# Tuning an antibody against a DUF1540 protein

The surface this antibody covers on its target, a bacterial DUF1540 domain-containing protein, has three parts: a short helix bearing an arginine, a run of strands and loops around a Pro-His-Cys-Gly turn, and the C-terminal tail.

Target sequence: MACGCGSTNGDGKKICDLVRSKGFEAMPTKVEHTIECTCGKEFKMTQLVQDCPHCGITYAVTPCSSDKKENIASCGENY

Starting antibody Fv: VH: QVQLVESGGNVVQPGRSLRLSCTASGFTISDAFMHWVRQAPDKGLEWVAIIKIVDSKKFYADSVKGRFTISRDNSKDTLYLQMNSLRAEDTAVYYCAKQPDPDTGSRAMDVWGQGTTVTVSS VL: DIQMTQSPSTLSASVGDRVTITCRASQSIYRRLAWYQQKPGKAPKLLIYKASNLQSGVPSRFSGSGSGTEFTLTISGLQPDDFATYYCQQDLRWYTFGQGTKVEIK

The two are predicted to dock like this:
Amino acid sequence: MACGCGSTNGDGKKICDLVRSKGFEAMPTKVEHTIECTCGKEFKMTQLVQDCPHCGITYAVTPCSSDKKENIASCGENY
Amino acid sequence: QVQLVESGGNVVQPGRSLRLSCTASGFTISDAFMHWVRQAPDKGLEWVAIIKIVDSKKFYADSVKGRFTISRDNSKDTLYLQMNSLRAEDTAVYYCAKQPDPDTGSRAMDVWGQGTTVTVSS
Amino acid sequence: DIQMTQSPSTLSASVGDRVTITCRASQSIYRRLAWYQQKPGKAPKLLIYKASNLQSGVPSRFSGSGSGTEFTLTISGLQPDDFATYYCQQDLRWYTFGQGTKVEIK
């Protein structure tokens, strides 16, 4: 299931729920990313599920897709 | 050393207002998500409110929504809780608390003040 | 609303005992759970975050486990300093605390 991101269709909430259901939330991303949050601030994303430290929007990515920034999806606030 | 100190707790009649303060030291209050949590006598803990960093976004428990306002004054490193239309069920020790730096991935509350007591009675 | 229920409400134990406290969530919270210790007249102290991560400065005799809806806090080799009330808290959808478990000296 680690690379099953096609079933989520880029839906951040579905990605987040999948990653959490596998217990992978705290697993490191393959590469550290600098995320430009929709709140206008930047933060470093290092885990598969992580909140923006400025506004609390939750971001998620599957393990296999975590090498590319464009695969990281917004899940909404405090998700 | 990171420290939070609450003040402003008092005995007030129902329907009155009260403002609590929480002064931070050892960190800049505008760099952290800050919370209020309360504990009624001989009861458990109840989350009350959060203030975030960007645009000072604020969220409240349903039990206080519309009556309480969380705010902060960054120049004084002070968090506030304005409590209006107080009710007997608002009687509690009120704690302010800090959410940890984001690198832990934690939403928990790692630093707490010692609390200030609010009593709402006739 | 996610409800958190702890058991037992009160537990009597002796120094050296292994103590286990249970927390149940009304729906899956995955691993989004924290444990706090509170002594009379004092503020709560964070022990465990994300179900099993030990907060800095907390003794290794404390451990957390579980996921989904069932969680445990374990104290291996209870010490006099550990007689206190323990709260679980979900942080998946805002914040809800359990009602607390008081650990008393036998």

HC and LC mark the antibody's heavy and light chains, and numbering is sequential along each chain. Every structure and outcome here is computed rather than measured, and real binding may differ.

## HC Phe33 to Tyr, LC Leu92 to Asn

HC Phe33 lies against the target's turn, Pro53 through Gly56, and LC Leu92 against target Arg20. When both substitutions are modeled, the complex is greatly destabilized. No reliable binding arrangement emerges. Both sites become more polar, which may disrupt packing, but their effects cannot be separated.

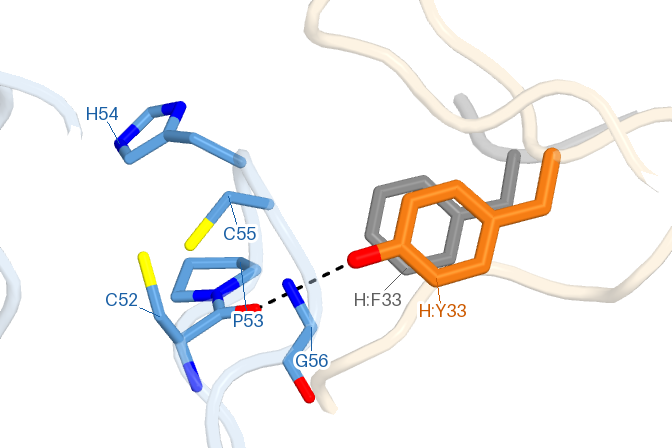
HC Phe33 to Tyr beside target Cys52 through Gly56, with the old side chain gray, the new one orange and target residues blue. Here and below, any dashes link polar atoms that lie close in one sampled model; only those that persist from model to model count as bonds in the text.

## HC Arg107 to Gly, LC Tyr30 to Asn, LC Arg32 to Gln

HC Arg107 forms a salt bridge with target Asp51 and hydrogen-bonds to Thr58. LC Tyr30 rests on target Arg20 and Ser21, while LC Arg32 pairs with Glu25. Predicted binding falls far below the best design so far. The antibody cannot be placed with confidence, plausibly because salt bridges and aromatic packing go together.

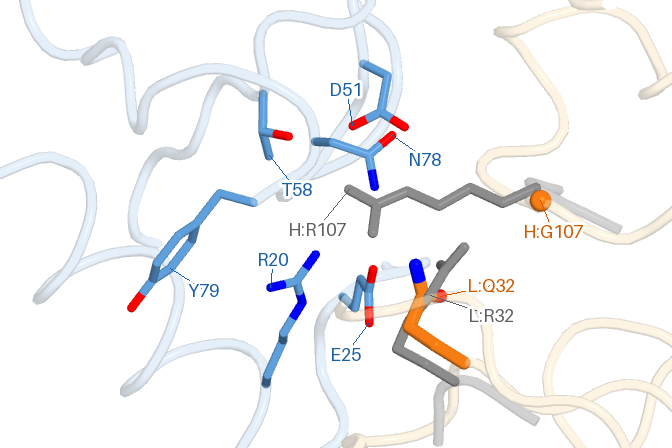
HC Arg107 to Gly and LC Arg32 to Gln, overlaid on the earlier pose near target Arg20, Glu25, Asp51 and Thr58.

## HC Lys52 to Ser, HC Thr104 to Lys

HC Lys52 bonds to the target's Cys55 backbone and pairs with Glu77; HC Thr104 has no lasting contact. Predicted binding is preserved, and the starting design stays. HC Ser52 bonds to the target's His54 backbone, while LC Trp94 and Tyr95 gain hydrogen bonds to target Asn78, perhaps offsetting the lost salt bridge. HC Lys104 stays uninvolved.

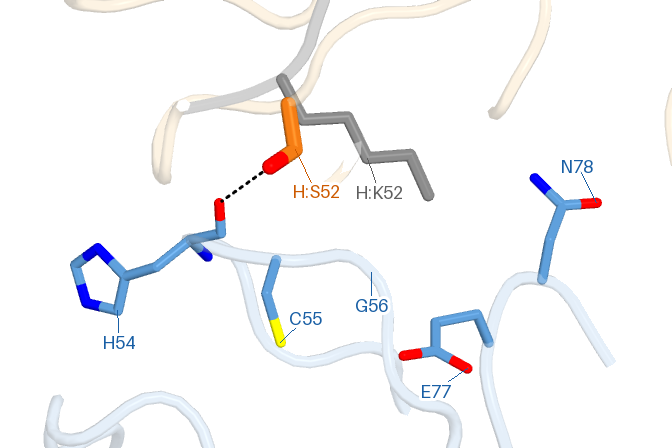
HC Lys52 to Ser near target His54, Cys55 and Glu77.

## LC Arg32 to Met, LC Arg93 to His

LC Arg32 pairs with target Glu25, and LC Arg93 lies on Tyr79 and bonds to its backbone. This candidate is predicted to bind about as well as the best design so far, which stays. LC Met32 loses contact, while LC His93 still leans on target Tyr79. Both arginines sat near target Arg20, so reduced repulsion may balance the lost bonds.

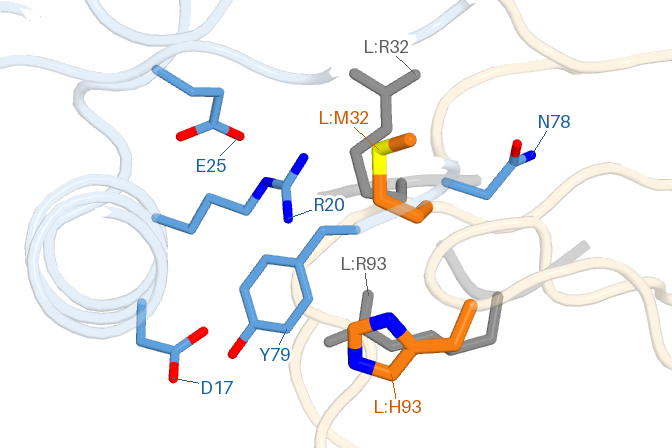
LC Arg93 to His and Arg32 to Met near target Arg20, Glu25 and Tyr79.

## HC Phe33 to Tyr, HC Gly105 to Ser

HC Phe33 covers the target's turn, while HC Gly105, in CDR-H3, makes no steady contact. Should these substitutions be adopted, the target is expected to be held more weakly. HC Tyr33 bonds to the backbone of target Cys52, Cys55 and Gly56, and HC Ser105 grazes target Gln47, Val49 and Gln50. Burying a hydroxyl may cost more than its bonds repay, though tyrosine is never tested alone.

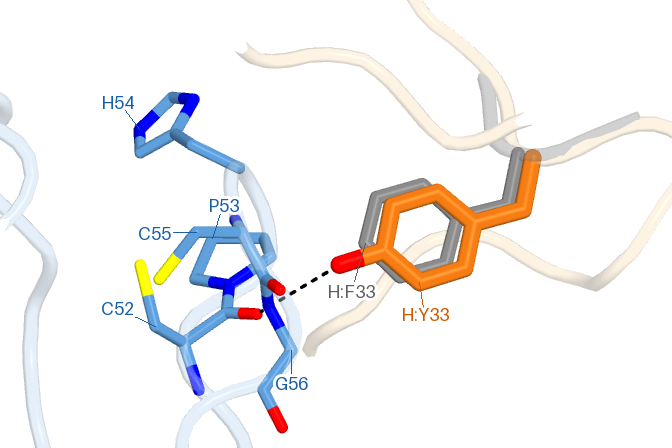
HC Phe33 to Tyr against target Cys52 through Gly56.

## HC Val54 to Tyr, LC Arg32 to Ala

HC Val54 nestles among target Cys39, Lys41 and His54; LC Arg32 pairs with target Glu25. In the model, the substitutions destabilize the complex. HC Tyr54 keeps the backbone bond to target His54 but leaves Cys39, LC Ala32 loses contact, and HC Lys52 parts from target Glu77. The bulky ring may fit poorly where valine sat.

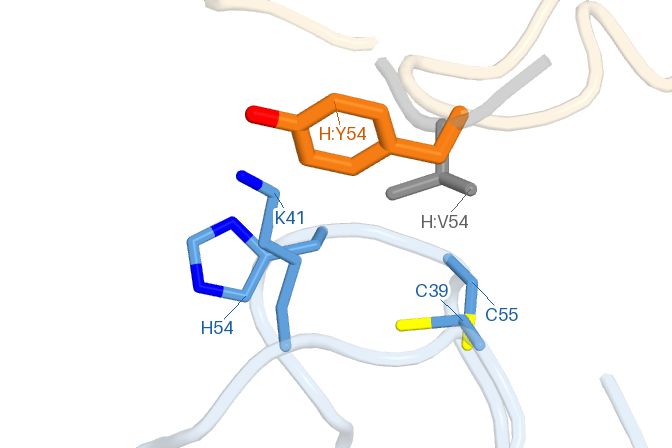
HC Val54 to Tyr near target Cys39, Lys41 and His54.

## LC Tyr30 to Arg, LC Leu92 to Val

LC Tyr30 and Leu92 both press against Arg20 on the target's helix. With these substitutions, predicted binding drops steeply. The model finds no dependable placement. A likely explanation is that positive charge arrives beside target Arg20 just as the nonpolar surface supporting it shrinks.

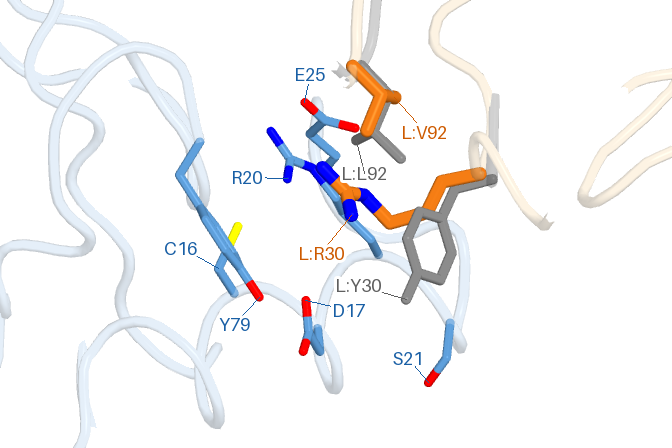
LC Tyr30 to Arg and Leu92 to Val, overlaid on the earlier pose near target Arg20 and Ser21.

## HC Arg107 to Ile, LC Tyr30 to Leu, LC Arg93 to Ser

The original residues engage target Asp51 and Thr58, the helix, and Tyr79, respectively. Computed binding is greatly diminished. The complex has no trustworthy arrangement. Isoleucine matches neither arginine's charge nor its hydrogen bonding, though the LC substitutions could be just as responsible.

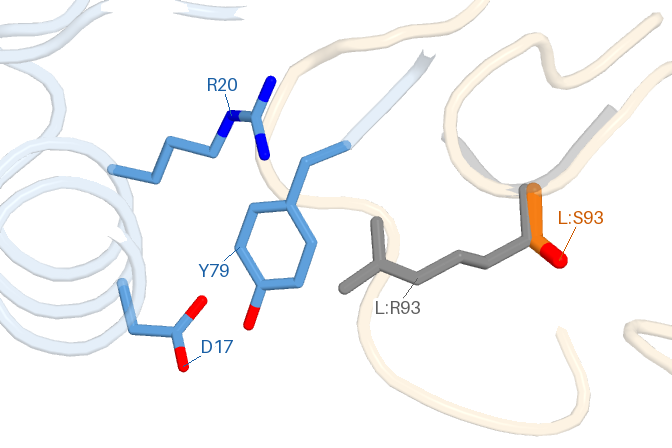
LC Arg93 to Ser, overlaid on the earlier pose near target Asp17, Arg20 and Tyr79.

## HC Ile53 to Thr, HC Asp103 to His, LC Arg93 to Met

HC Ile53 touches target His54 and shares a backbone hydrogen bond with it. HC Asp103 is unengaged, and LC Arg93 holds target Tyr79. Set against the best design so far, this candidate is a weaker predicted binder. HC Thr53 adds a bond to target His54, and HC His103 bonds through its backbone to target Gln47. LC Met93 lets go of the tail, however, and lost packing may outweigh those gains.

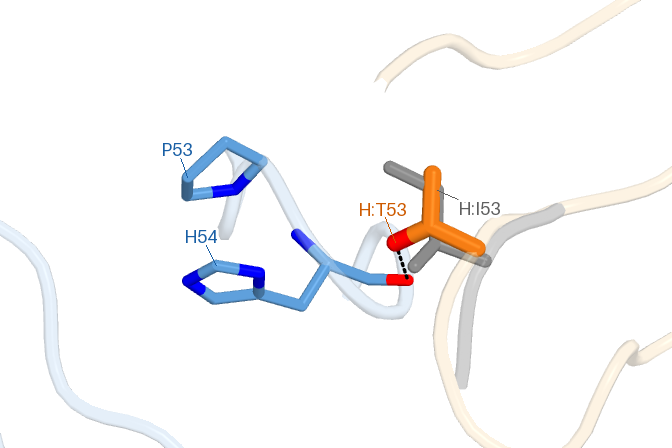
HC Ile53 to Thr beside target Pro53 and His54.

## HC Lys52 to Tyr, HC Val54 to Ile, LC Arg93 to Pro

HC Lys52 links target Cys55 and Glu77, HC Val54 sits by target Cys39 and His54, and LC Arg93 meets target Tyr79. With these substitutions, the predicted hold is far weaker. No convincing complex forms in the model. Larger residues may crowd CDR-H2, and proline may distort CDR-L3.

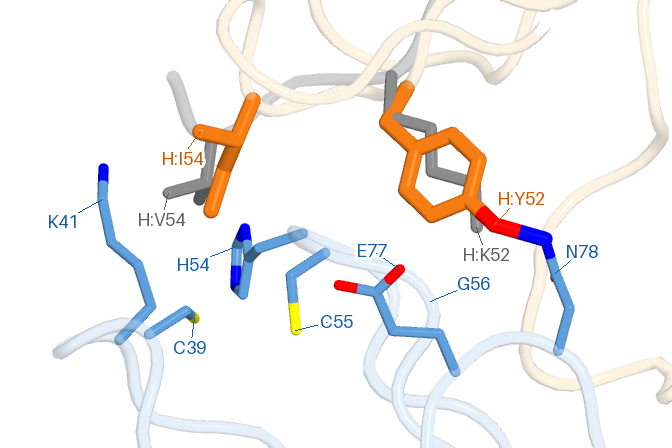
HC Lys52 to Tyr and Val54 to Ile near target Cys39, His54, Cys55 and Glu77.

## HC Arg107 to Ile, LC Tyr30 to Glu, LC Arg93 to Met

These positions contact target Asp51 and Thr58, Arg20 and Ser21, and Tyr79, respectively. When the substitutions are modeled, the complex is severely destabilized. Its geometry is uncertain. Glutamate could in principle pair with target Arg20, but any such benefit apparently cannot offset the anchors removed.

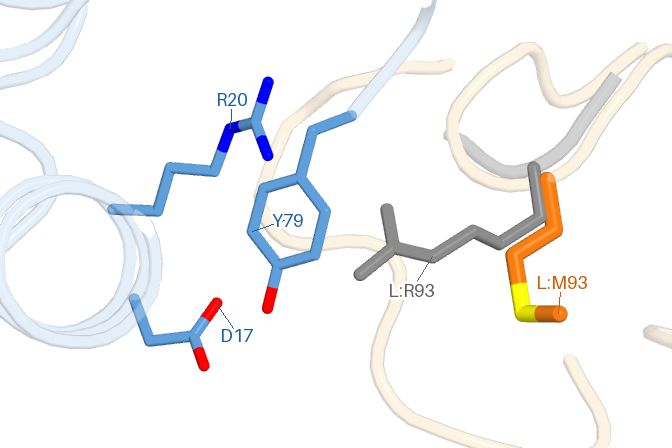
LC Arg93 to Met, overlaid on the earlier pose near target Asp17, Arg20 and Tyr79.

## HC Ile53 to Val, HC Pro102 to Asn, HC Gly105 to Asn

HC Ile53 touches target His54, HC Pro102 touches target Pro53, and HC Gly105 is unengaged. Predicted binding goes up, making this the best design so far, with all three substitutions carried forward.

HC Asn105 hydrogen-bonds to target Gln47 and the backbone of Val49 and Asp51, and rests against Gln50. LC Lys50 also reaches target Gln47. HC Val53 keeps its contacts, while HC Asn102 leaves target Pro53 and HC Phe59 leaves target Glu77. The new network probably helps, since an amide both donates and accepts hydrogen bonds, but HC Asn105 is not tested alone.

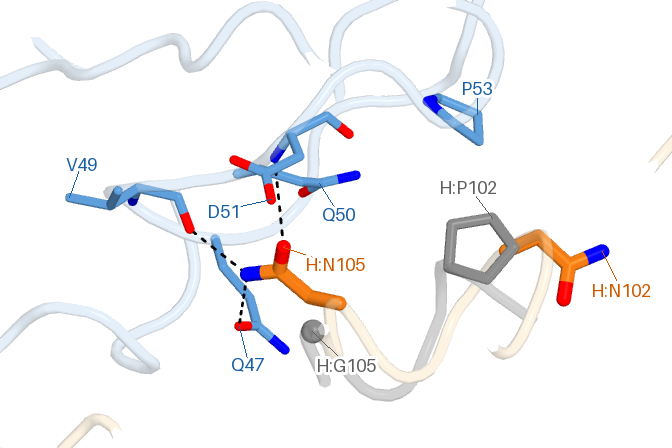
HC Gly105 to Asn and Pro102 to Asn near target Gln47, Val49, Gln50, Asp51 and Pro53.

## HC Asp101 to Tyr, HC Arg107 to Ser, LC Arg32 to Lys

HC Asp101 brushes target Pro53, HC Arg107 bonds to target Asp51, Thr58 and now the Tyr79 backbone, and LC Arg32 pairs with target Glu25. Predicted binding is sharply diminished. The antibody's position is unresolved. Serine is probably too short to replace arginine's links, and the added tyrosine may crowd the turn.

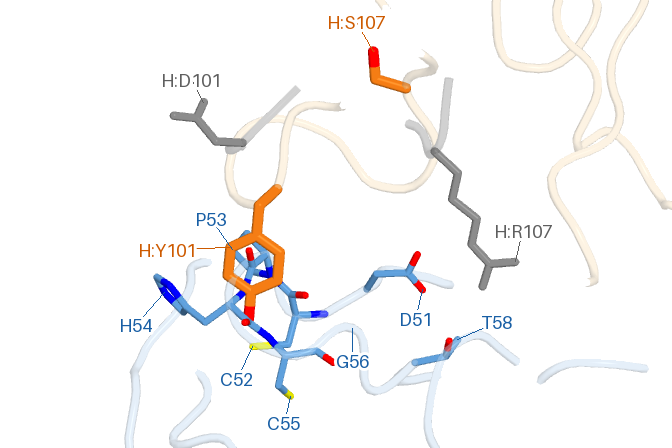
HC Arg107 to Ser and Asp101 to Tyr, overlaid on the earlier pose near target Asp51, Pro53 and Thr58.

## HC Pro100 to Thr, LC Arg32 to Glu

HC Pro100 has no regular contact; LC Arg32 pairs with target Glu25 but sits close to Arg20. This candidate is a stronger predicted binder and becomes the best design so far, keeping both substitutions.

The contacts do not readily explain why. LC Glu32 now faces a like charge in target Glu25, and HC Thr100 stays off the target. HC Phe59 regains target Glu77, while LC Lys50 loses target Gln47. Less repulsion from target Arg20, or a more relaxed CDR-H3, might contribute.

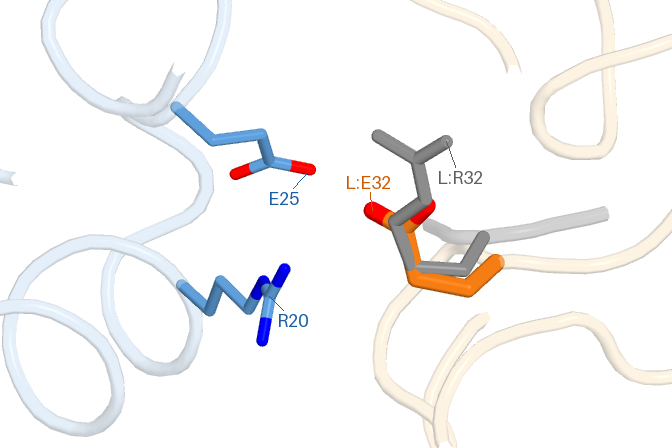
LC Arg32 to Glu near target Arg20 and Glu25.

## HC Phe59 to Trp, HC Asn105 to Asp

HC Phe59 rests on target Glu77, and HC Asn105 bonds to target Gln47 and the Val49 backbone. Should these be adopted, the target is predicted to be held much more weakly. No credible docking results. Aspartate lacks the amide's hydrogen bond donor and brings negative charge near target Glu25 and Asp51; tryptophan may also be too large.

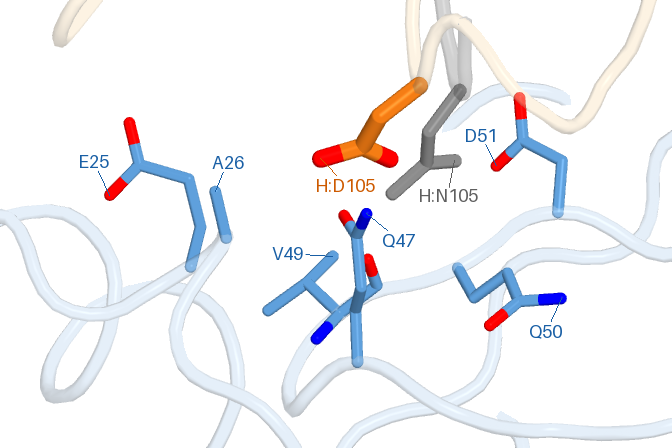
HC Asn105 to Asp, overlaid on the earlier pose near target Glu25, Gln47, Val49 and Asp51.

## HC Asp55 to Glu, LC Trp94 to Leu

HC Asp55 does not engage the target, while LC Trp94 lies against target Asn78. When modeled, these substitutions stabilize the complex, and both enter the best design so far.

LC Leu94 still touches target Asn78, now joined by HC Phe59, and HC Glu55 remains unengaged. HC Arg107 loses target Asn78, HC Phe33 loses target Cys55, and HC Lys52 loses its bond to that cysteine's backbone. The smaller leucine may let the tail settle better, but the contacts leave the gain largely unexplained.

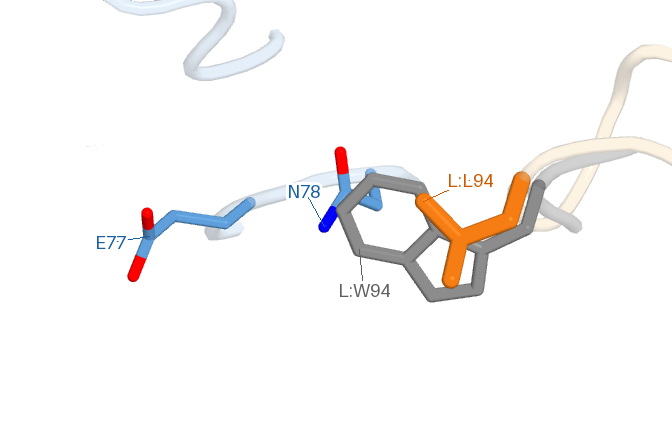
LC Trp94 to Leu beside target Glu77 and Asn78.

## HC Asn102 to Phe, HC Arg107 to Tyr, LC Leu94 to Gln

HC Asn102 now touches target Pro53, HC Arg107 holds target Asp51 and Thr58, and LC Leu94 meets target Asn78. Predicted binding is far down on the best design so far. The model cannot settle on an arrangement. Tyrosine cannot supply the salt bridge, and the added rings may crowd CDR-H3.

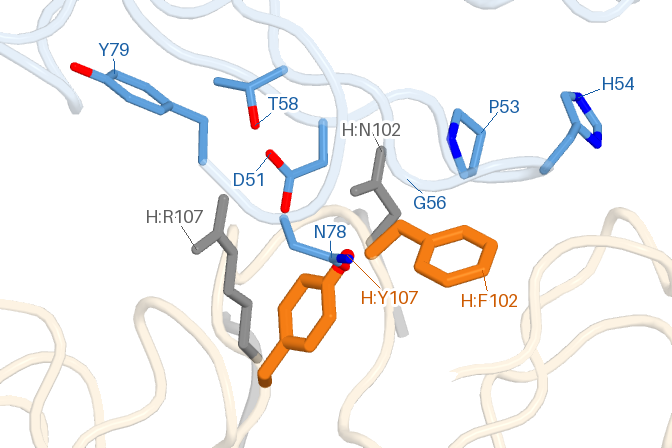
HC Arg107 to Tyr and Asn102 to Phe, overlaid on the earlier pose near target Asp51, Pro53 and Thr58.

## HC Asn102 to Thr, LC Glu32 to Ser

HC Asn102 leans on target Pro53, and LC Glu32 sits near the like-charged target Glu25. Predicted binding is preserved, so neither substitution is kept. HC Thr102 still touches target Pro53, while LC Ser32 makes no contact. HC Asn105 trades target Gln50 for Glu25 and Ala26, apparently an even exchange.

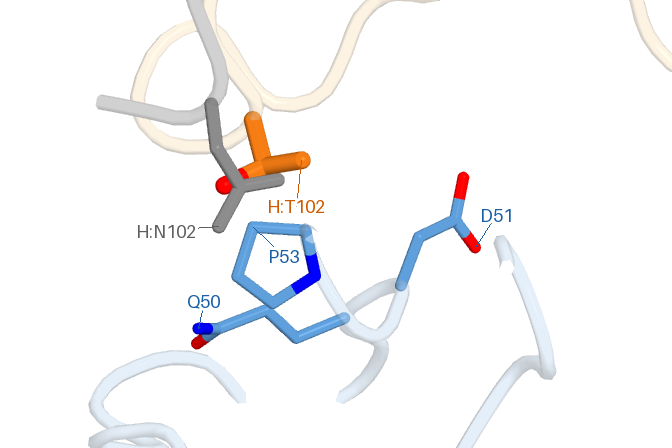
HC Asn102 to Thr near target Gln50, Asp51 and Pro53.

## What this target wants from a binder

The best design overall carries HC Val53, Glu55, Thr100, Asn102 and Asn105, with LC Glu32 and Leu94. It is predicted to bind far better than the start, through a confidently modeled interface.

Final antibody Fv: VH: QVQLVESGGNVVQPGRSLRLSCTASGFTISDAFMHWVRQAPDKGLEWVAIIKVVESKKFYADSVKGRFTISRDNSKDTLYLQMNSLRAEDTAVYYCAKQTDNDTNSRAMDVWGQGTTVTVSS VL: DIQMTQSPSTLSASVGDRVTITCRASQSIYRELAWYQQKPGKAPKLLIYKASNLQSGVPSRFSGSGSGTEFTLTISGLQPDDFATYYCQQDLRLYTFGQGTKVEIK

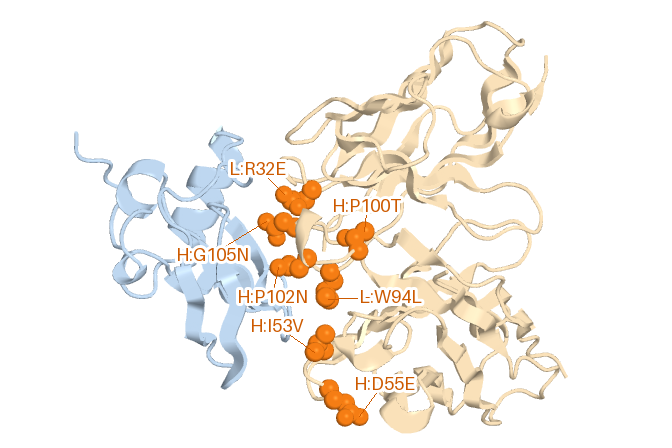
The final complex, with the target pale blue, the antibody pale orange and side chains that differ from the start as orange spheres.

Around the target's turn, the predictions favor nonpolar packing: HC Phe33 over Pro53, His54 and Gly56, with compact valines at HC 53 and 54 bonding backbone to backbone with target His54. Along the strands, they favor HC Arg107 for target Asp51 and Thr58, and the neutral amide of HC Asn105 for target Gln47 and Val49.

At the helix, they favor LC Tyr30 and Leu92 against target Arg20, while LC 32 needs no salt bridge to target Glu25. At the tail, HC Lys57 pairs with target Glu77, HC Lys52, HC Phe59 and LC Leu94 surround target Asn78, and LC 93 appears to need a residue that stays on target Tyr79, such as arginine or histidine.

Candidates that replace HC Arg107, LC Tyr30 or LC Leu92 all fare far worse in the model. The predictions also discourage tyrosine at HC 33, extra bulk in CDR-H2 and negative charge at HC 105. Because every candidate combines substitutions, these preferences are inferences, and no single residue's contribution is established.